# Nanobody variants against an Asp23/Gls24 family protein

The target is an Asp23/Gls24 family envelope stress response protein from Bacillota.

Target sequence: MAQEYIALKENNNDGIIALSKSAFQTIAKIVIEEDENLKLAETSTPFKYPLVCKIANDQLILTMDVKVKYSVNVNDVCSKLQGKIFENIEHMTGFQPDQIDIRVSGFMF

Starting nanobody, numbered sequentially along the chain: QLQLVESGGGLVQAGGSMRLSCAASRNLIDSNVGWHRQAPGKQRELVAKIGRKTSRYADSVKGRFTISRDNTKNTVYLQMNSLKVEDTAVYYCAASFFFIPGRYWGQGTQVTVSS

This is the structural model for those sequences.
Amino acid sequence: MAQEYIALKENNNDGIIALSKSAFQTIAKIVIEEDENLKLAETSTPFKYPLVCKIANDQLILTMDVKVKYSVNVNDVCSKLQGKIFENIEHMTGFQPDQIDIRVSGFMF
Amino acid sequence: QLQLVESGGGLVQAGGSMRLSCAASRNLIDSNVGWHRQAPGKQRELVAKIGRKTSRYADSVKGRFTISRDNTKNTVYLQMNSLKVEDTAVYYCAASFFFIPGRYWGQGTQVTVSS
Repeated sequence: MAQEYIALKENNNDGIIALSKSAFQTIAKIVIEEDENLKLAETSTPFKYPLVCKIANDQLILTMDVKVKYSVNVNDVCSKLQGKIFENIEHMTGFQPDQIDIRVSGFMF
Repeated sequence: QLQLVESGGGLVQAGGSMRLSCAASRNLIDSNVGWHRQAPGKQRELVAKIGRKTSRYADSVKGRFTISRDNTKNTVYLQMNSLKVEDTAVYYCAASFFFIPGRYWGQGTQVTVSS
């Protein structure tokens, strides 16, 4: 499947700067990996990914399956994650996600 | 419960200006807000979108339209200058929040540009 790109800004007469879906996915993955209370859910299913970016209908939507450390407040950890992903994507790209969905699929002990 | 109400549409001569307003029933700070338009017989298209820090425009309106927000009034504006007959459409305000599923639409406001 060909990935869709989003143009950030035309910086000159010779072309554009565009970001692929994988760029947004990588930013979100890094934010998750930096949090000791979280990890991406694992999957053994080929081509089923726990972190997906969709660009459609003029919207950028990120969806992720995570596991949360059992001793922490789930809402607090997930709300912080949403904010951090939003802030990092906006800071690095200037582009704002329209929706960040977090599914807690399990716990870490 | 989020409600979006567009206003400011009407009849304007080509070359003229008009400002649309999108008033929200709640704080829009954590949202992307866009203006879309739908001309008769055409698909709805994004015209302009504003986030917390950045704005984007369709190529057809760059340099003529400006999207802005006033967070103290929970309102997003679309300033439309140098209007053309082809800008005639129903203009819709839409908002999305990164923490709530879905996109919320207003009822639309008619803009008619006469030659």

All structures and binding outcomes here are computed predictions, not measurements.

## 1. F98V and P101N

Binder Phe98, in CDR3, packs against target Gln82, Phe86 and Ile100 and pairs its backbone with target Asp98 and Ile100. Binder Pro101 only grazes target Gln99. The predicted effect of F98V with P101N is strongly unfavorable for binding.

No reliable pose emerges, and the starting sequence remains the working design. Valine is probably too small to replace the aromatic ring, although losing proline may also loosen the loop.

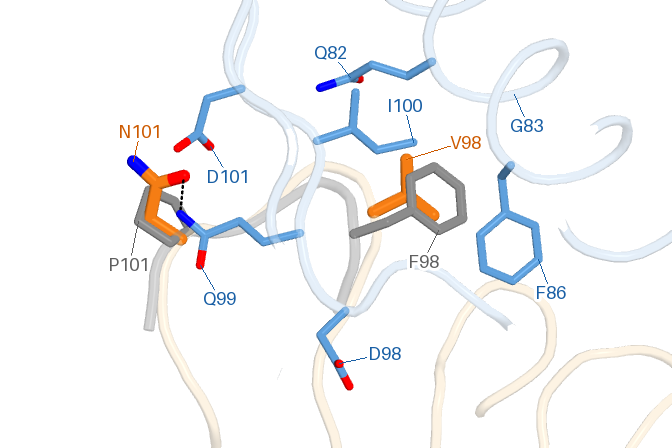
F98V and P101N near target Gln82, Phe86, Gln99 and Ile100, with old side chains gray, new ones orange and target residues blue. Throughout, dashed lines are the polar contacts of just the one model drawn; the text goes by what most predictions agree on, which may be fewer bonds.

## 2. R52H and S96H

Binder Arg52, in CDR2, forms salt bridges with target Glu87 and Glu90 and lies against target Phe86. Binder Ser96, in CDR3, hydrogen-bonds to target Asp98. Predicted binding deteriorates sharply after R52H and S96H.

The variant cannot be placed with confidence. Histidine, shorter than arginine and mostly uncharged, probably forfeits the salt bridges, and it may also crowd binder position 96.

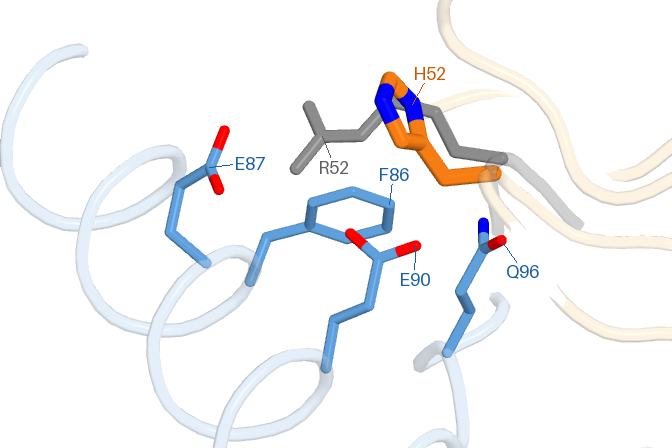
R52H overlaid on the working design's pose, with target Phe86, Glu87, Glu90 and Gln96.

## 3. T54L and F98M

Binder Thr54, in CDR2, rests on target Gly94 and hydrogen-bonds to its backbone, while binder Phe98 lies between the target's helix and strand. The computed outcome of T54L and F98M for engagement of the target is a large loss.

The new contacts are uncertain. Leucine has no hydroxyl to bond with, and flexible methionine lacks a flat ring, so either replacement could be responsible.

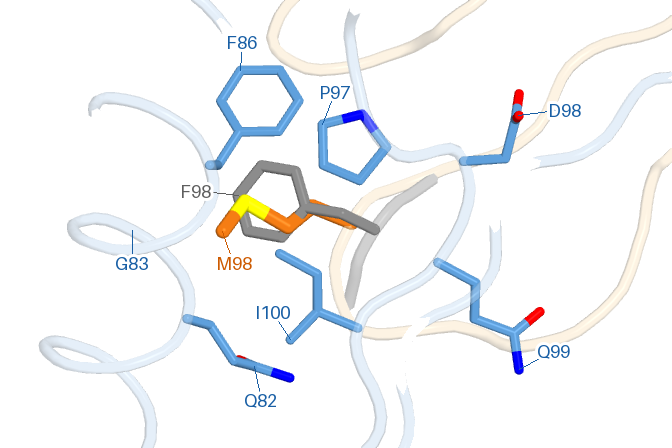
F98M overlaid on the working design's pose, with target Gln82, Phe86 and Ile100.

## 4. F98T and P101N

This variant again replaces binder Phe98, seated against target Phe86 and Ile100, and binder Pro101, close to target Gln99. The pair is likely a major setback for predicted binding.

There is no dependable pose to inspect. Threonine resembles valine in size and is more polar, so it plausibly suits this hydrophobic patch poorly. Since P101N also appears in variant 1, it could contribute to both losses.

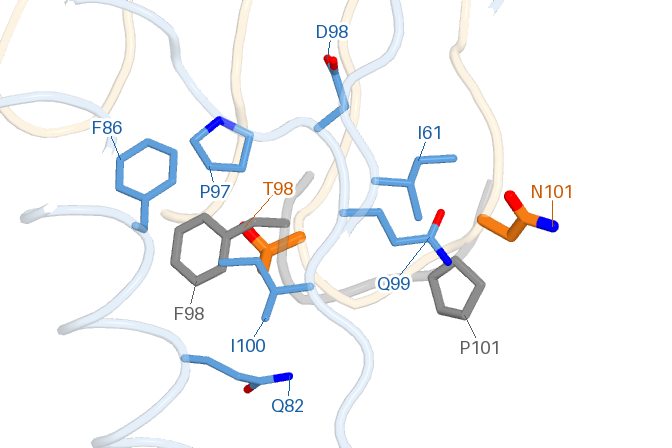
F98T and P101N with target Gln82, Phe86, Gln99 and Ile100.

## 5. G51T and G102Y

Binder Gly51, in CDR2, lightly touches target Gln96, and the backbone of binder Gly102, in CDR3, hydrogen-bonds to target Gln99. The modelled effect of G51T with G102Y is highly unfavorable for binding.

The complex is left unresolved. Glycine permits close approach and unusual backbone angles, so a side chain at either position may clash or reshape its loop.

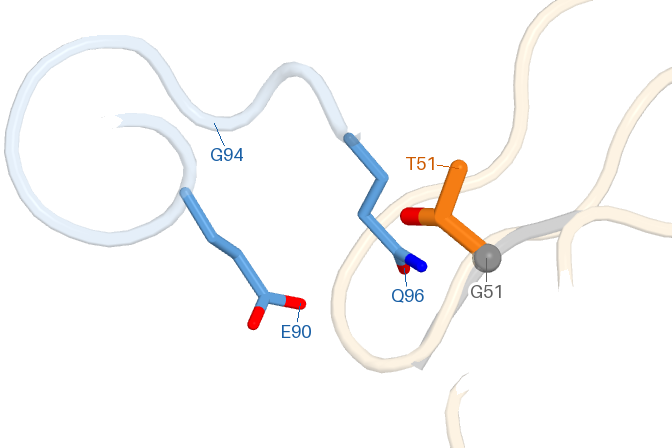
G51T overlaid on the working design's pose, with target Glu90, Gly94 and Gln96.

## 6. R52A and T54L

Binder Arg52 pairs with Glu87 and Glu90 on the target's helix, and binder Thr54 bonds to target Gly94 in the following loop. After R52A and T54L, computed binding deteriorates greatly.

No convincing pose results. Neither new side chain can form salt bridges or hydrogen bonds, which probably weakens the hold of CDR2 on this polar surface.

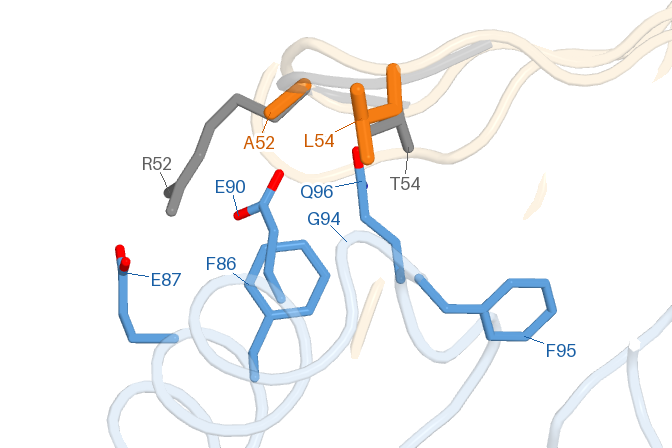
R52A and T54L overlaid on the working design's pose, with target Glu87, Glu90 and Gly94.

## 7. S96N and P101H

Binder Ser96 hydrogen-bonds to target Asp98, and binder Pro101 scarcely reaches target Gln99. The predicted outcome of S96N and P101H is essentially no change, and neither is carried forward.

Binder Asn96 still packs against target Asp98 but loses the hydrogen bond, while binder His101 gains packing and a hydrogen bond with target Gln99. The gain may offset the loss, or both may matter little.

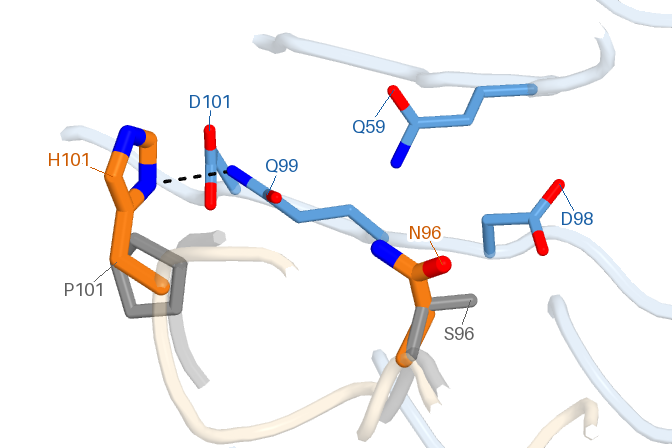
S96N and P101H with target Gln59, Asp98, Gln99 and Asp101.

## 8. K53E and T54S

In CDR2, binder Lys53 leans on target Glu90, and binder Thr54 on target Gly94. K53E with T54S is likely a severe setback for modelled binding.

The variant has no trustworthy placement. Serine keeps a hydroxyl, so suspicion falls on the charge reversal, which could repel target Glu87 and Glu90. The lost threonine methyl cannot be ruled out.

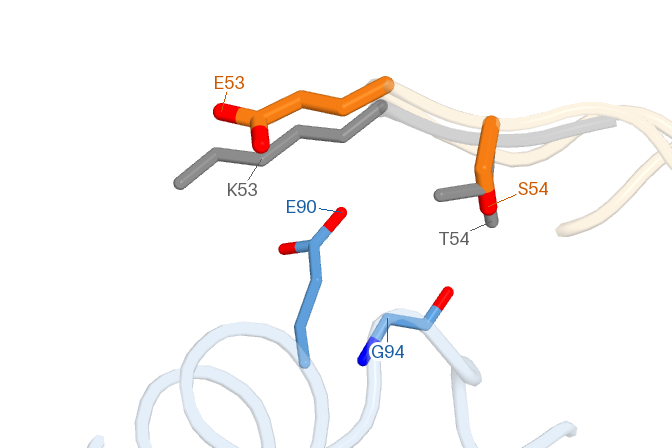
K53E and T54S overlaid on the working design's pose, with target Glu90 and Gly94.

## 9. S96E and F97S

Binder Ser96 bonds to target Asp98, while binder Phe97 only brushes target Asp98 and Gln99. The expected effect of S96E with F97S is very unfavorable for binding.

No bound arrangement is predicted reliably. Glutamate would bring a negative charge beside target Asp98, and removing the neighboring ring may deprive CDR3 of internal support.

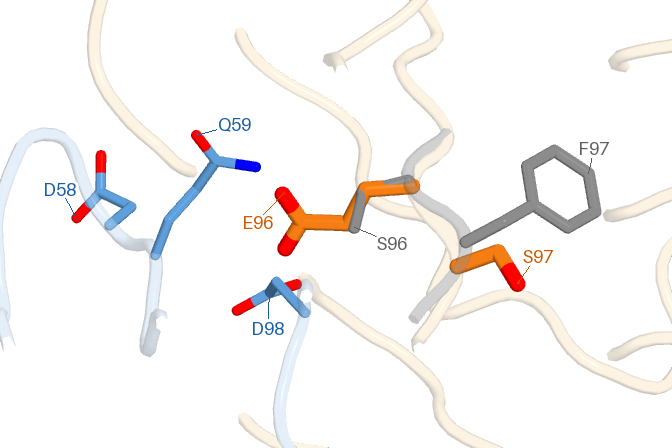
S96E and F97S overlaid on the working design's pose, with target Asp58, Gln59 and Asp98.

## 10. F98P and R103H

Binder Phe98 makes backbone hydrogen bonds with target Asp98 and Ile100. Binder Arg103, also in CDR3, bonds to the backbone of target Asn57 and lies against target Gln59. Predicted binding deteriorates steeply after F98P and R103H.

The pose is too uncertain to interpret. Proline lacks both the aromatic ring and a backbone NH, so it probably disrupts packing and pairing together. Histidine may also fall short of target Asn57.

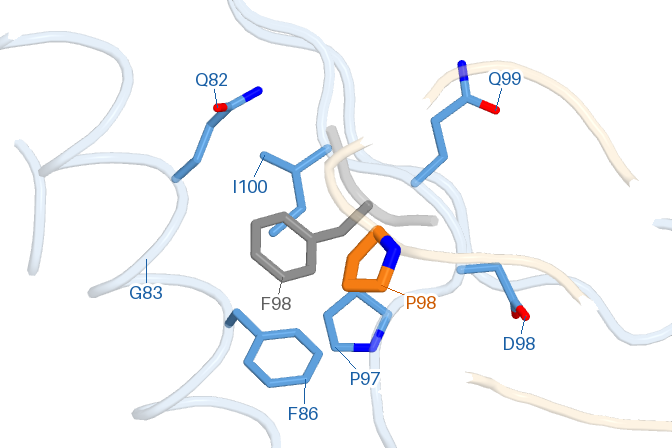
F98P with target Gln82, Phe86, Asp98 and Ile100.

## 11. N32M and R103D

Binder Asn32, in CDR1, hydrogen-bonds to target Asp98 and to the backbone of target Gln96 and Pro97. Binder Arg103 reaches target Asn57 and Gln59. The computed outcome of N32M and R103D for engagement is a heavy loss.

No credible complex is obtained. Methionine cannot reproduce asparagine's hydrogen bonds, and aspartate may be repelled near target Asp58, so either could explain the result.

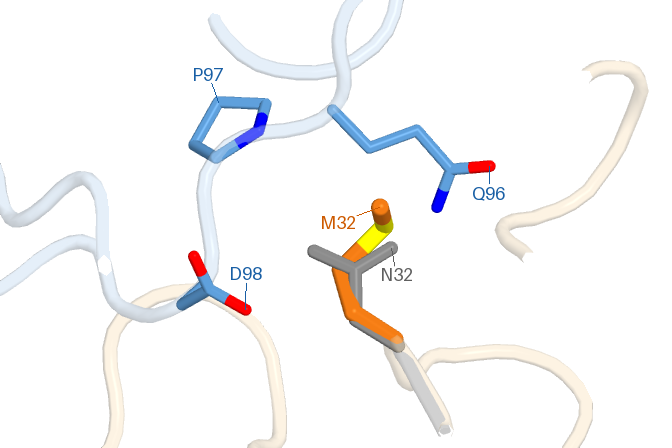
N32M overlaid on the working design's pose, with target Gln96, Pro97 and Asp98.

## 12. S96T and F97Y

Binder Ser96 packs against and bonds to target Asp98, which binder Phe97 only skims. S96T with F97Y is likely an improvement in predicted binding, and this variant becomes the working design.

Binder Thr96 keeps both interactions with target Asp98, and binder Tyr97 remains peripheral. These contacts do not explain the gain. Threonine's branching or tyrosine's hydroxyl might steady CDR3, but neither is tested alone.

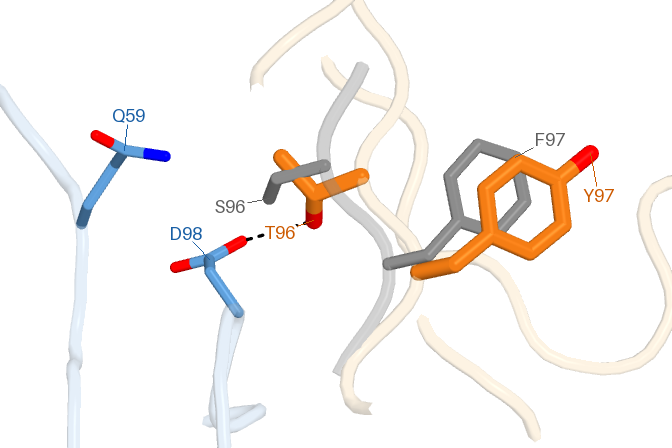
S96T and F97Y with target Gln59 and Asp98.

## 13. N32K and T54H

In the new working design, binder Asn32 bonds to target Asp98 and the Pro97 backbone and touches target Phe86 and Gln96. Binder Thr54 bonds to target Glu90, Gly94 and Gln96. The predicted effect of N32K with T54H is strongly unfavorable for binding, so the working design stands.

The variant yields no reliable pose. Lysine's charge would seem to suit target Asp98, but its length may not fit asparagine's compact hydrogen-bonding site. This variant alone cannot separate that from the effect of histidine.

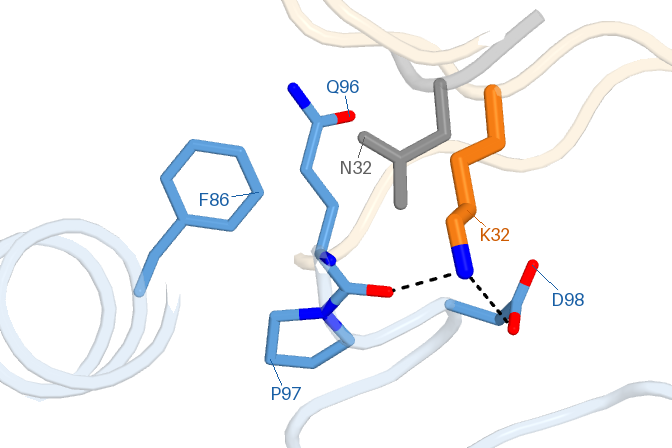
N32K with target Phe86, Gln96, Pro97 and Asp98.

## 14. S31Y and F99R

Binder Ser31, in CDR1, has no consistent target contact, and binder Phe99, in CDR3, only grazes target Gln82. Predicted binding improves greatly after S31Y and F99R, and both join the working design.

Binder Arg99 packs against target Gln82 and hydrogen-bonds to it and to the backbone of target Ser79. Binder Tyr31 just brushes target Gln96. Arginine's long, polar side chain is the more plausible source of the gain, though the replacements are not separated.

Nearby contacts also shift. Binder Asp30 settles on target Phe86, close to the like charge of target Glu87, and binder Arg52 trades packing on Phe86 for target Glu90. Binder Asn32 loses its packing on target Gln96 and its bond to target Pro97.

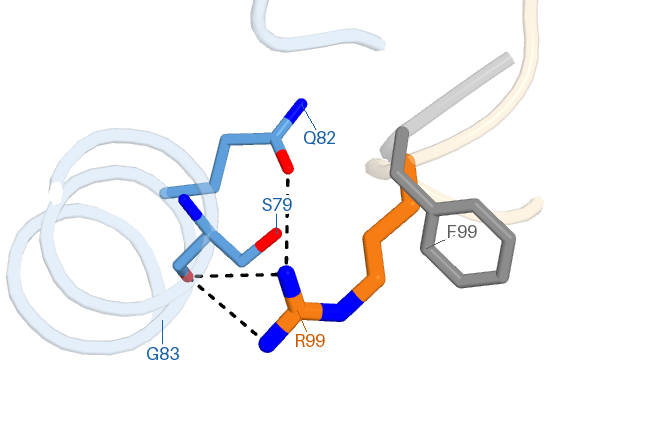
F99R with target Ser79, Gln82 and Gly83.

## 15. G51K and R52K

Binder Gly51 lightly contacts target Gln96, and binder Arg52 bridges target Glu87 and Glu90. The modelled outcome of G51K and R52K for engagement is a large loss, and neither is kept.

No firm pose is available. Lysine preserves the charge at binder position 52 but may span two glutamates less well than arginine's broad guanidinium group. Alternatively, as in variant 5, binder position 51 may have no room for a side chain.

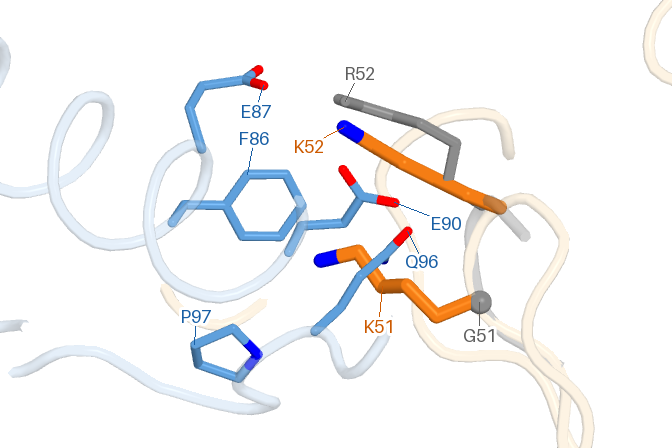
G51K and R52K overlaid on the working design's pose, with target Glu87, Glu90 and Gln96.

## 16. T54H and F98Y

Binder Thr54 bonds to the backbone of target Gly94, and binder Phe98 packs against target Gln82, Gly83, Phe86 and Ile100. T54H with F98Y is likely a wash for predicted binding, leaving the working design unchanged.

Binder Tyr98 retains that packing and the backbone bond to target Ile100, suggesting that the aromatic ring is what matters. Binder His54 bonds to the backbone of target Thr93 and rests on target Gly94 and Phe95. Its acceptance here points to N32K as the likelier cause of the loss in variant 13.

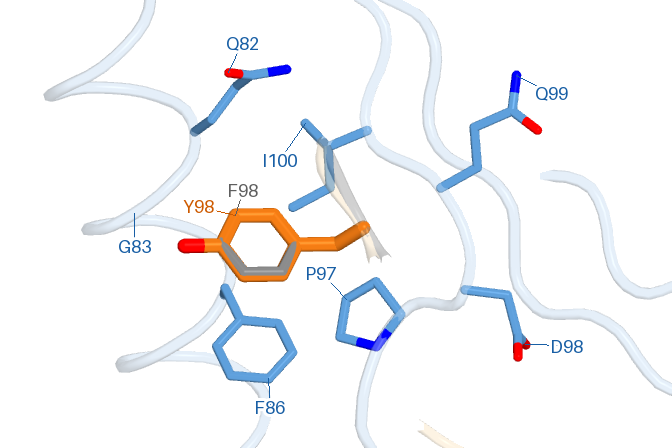
F98Y with target Gln82, Gly83, Phe86 and Ile100.

## What the predictions favor

The best design is variant 14, which carries S31Y, S96T, F97Y and F99R. It has a confidently modelled interface and is predicted to bind far better than the start.

Final sequence: QLQLVESGGGLVQAGGSMRLSCAASRNLIDYNVGWHRQAPGKQRELVAKIGRKTSRYADSVKGRFTISRDNTKNTVYLQMNSLKVEDTAVYYCAATYFRIPGRYWGQGTQVTVSS

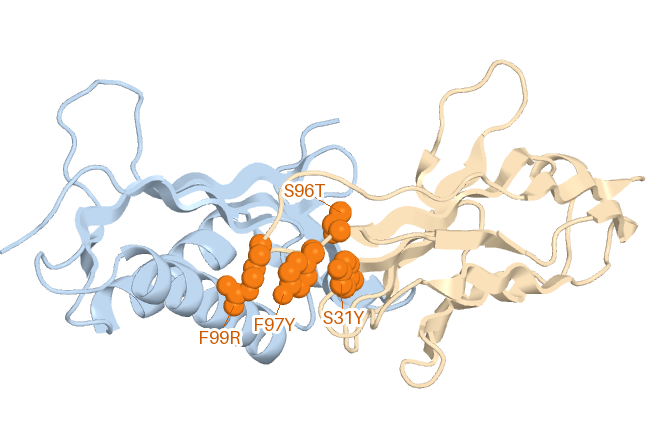
The final complex, with the target pale blue, the binder pale orange and side chains that differ from the start as orange spheres.

The predictions favor an aromatic ring at binder position 98, phenylalanine or tyrosine, lying against target Gln82, Gly83, Phe86 and Ile100 with its backbone paired to the target's strand. Beside it, binder Arg99, introduced with Tyr31, adds hydrogen bonds to the target's helix.

The target's acidic residues call for positive charges and hydrogen-bond donors. Binder Arg52 meets target Glu87 and Glu90, while binder Asn32, Lys49 and Thr96 converge on target Asp98. Small, neutral polar side chains suit binder position 96, with threonine alongside Tyr97 faring best. Binder position 54 accepts threonine or histidine, each bonding to the target's backbone, as binder Arg103 does at target Asn57.

The predictions argue against nonaromatic residues at binder position 98, acids at 53, 96 or 103, long side chains at 32, and replacing Arg52, Gly51 or Gly102. Each of these cautions comes from paired replacements, so the blame on any single position remains an inference.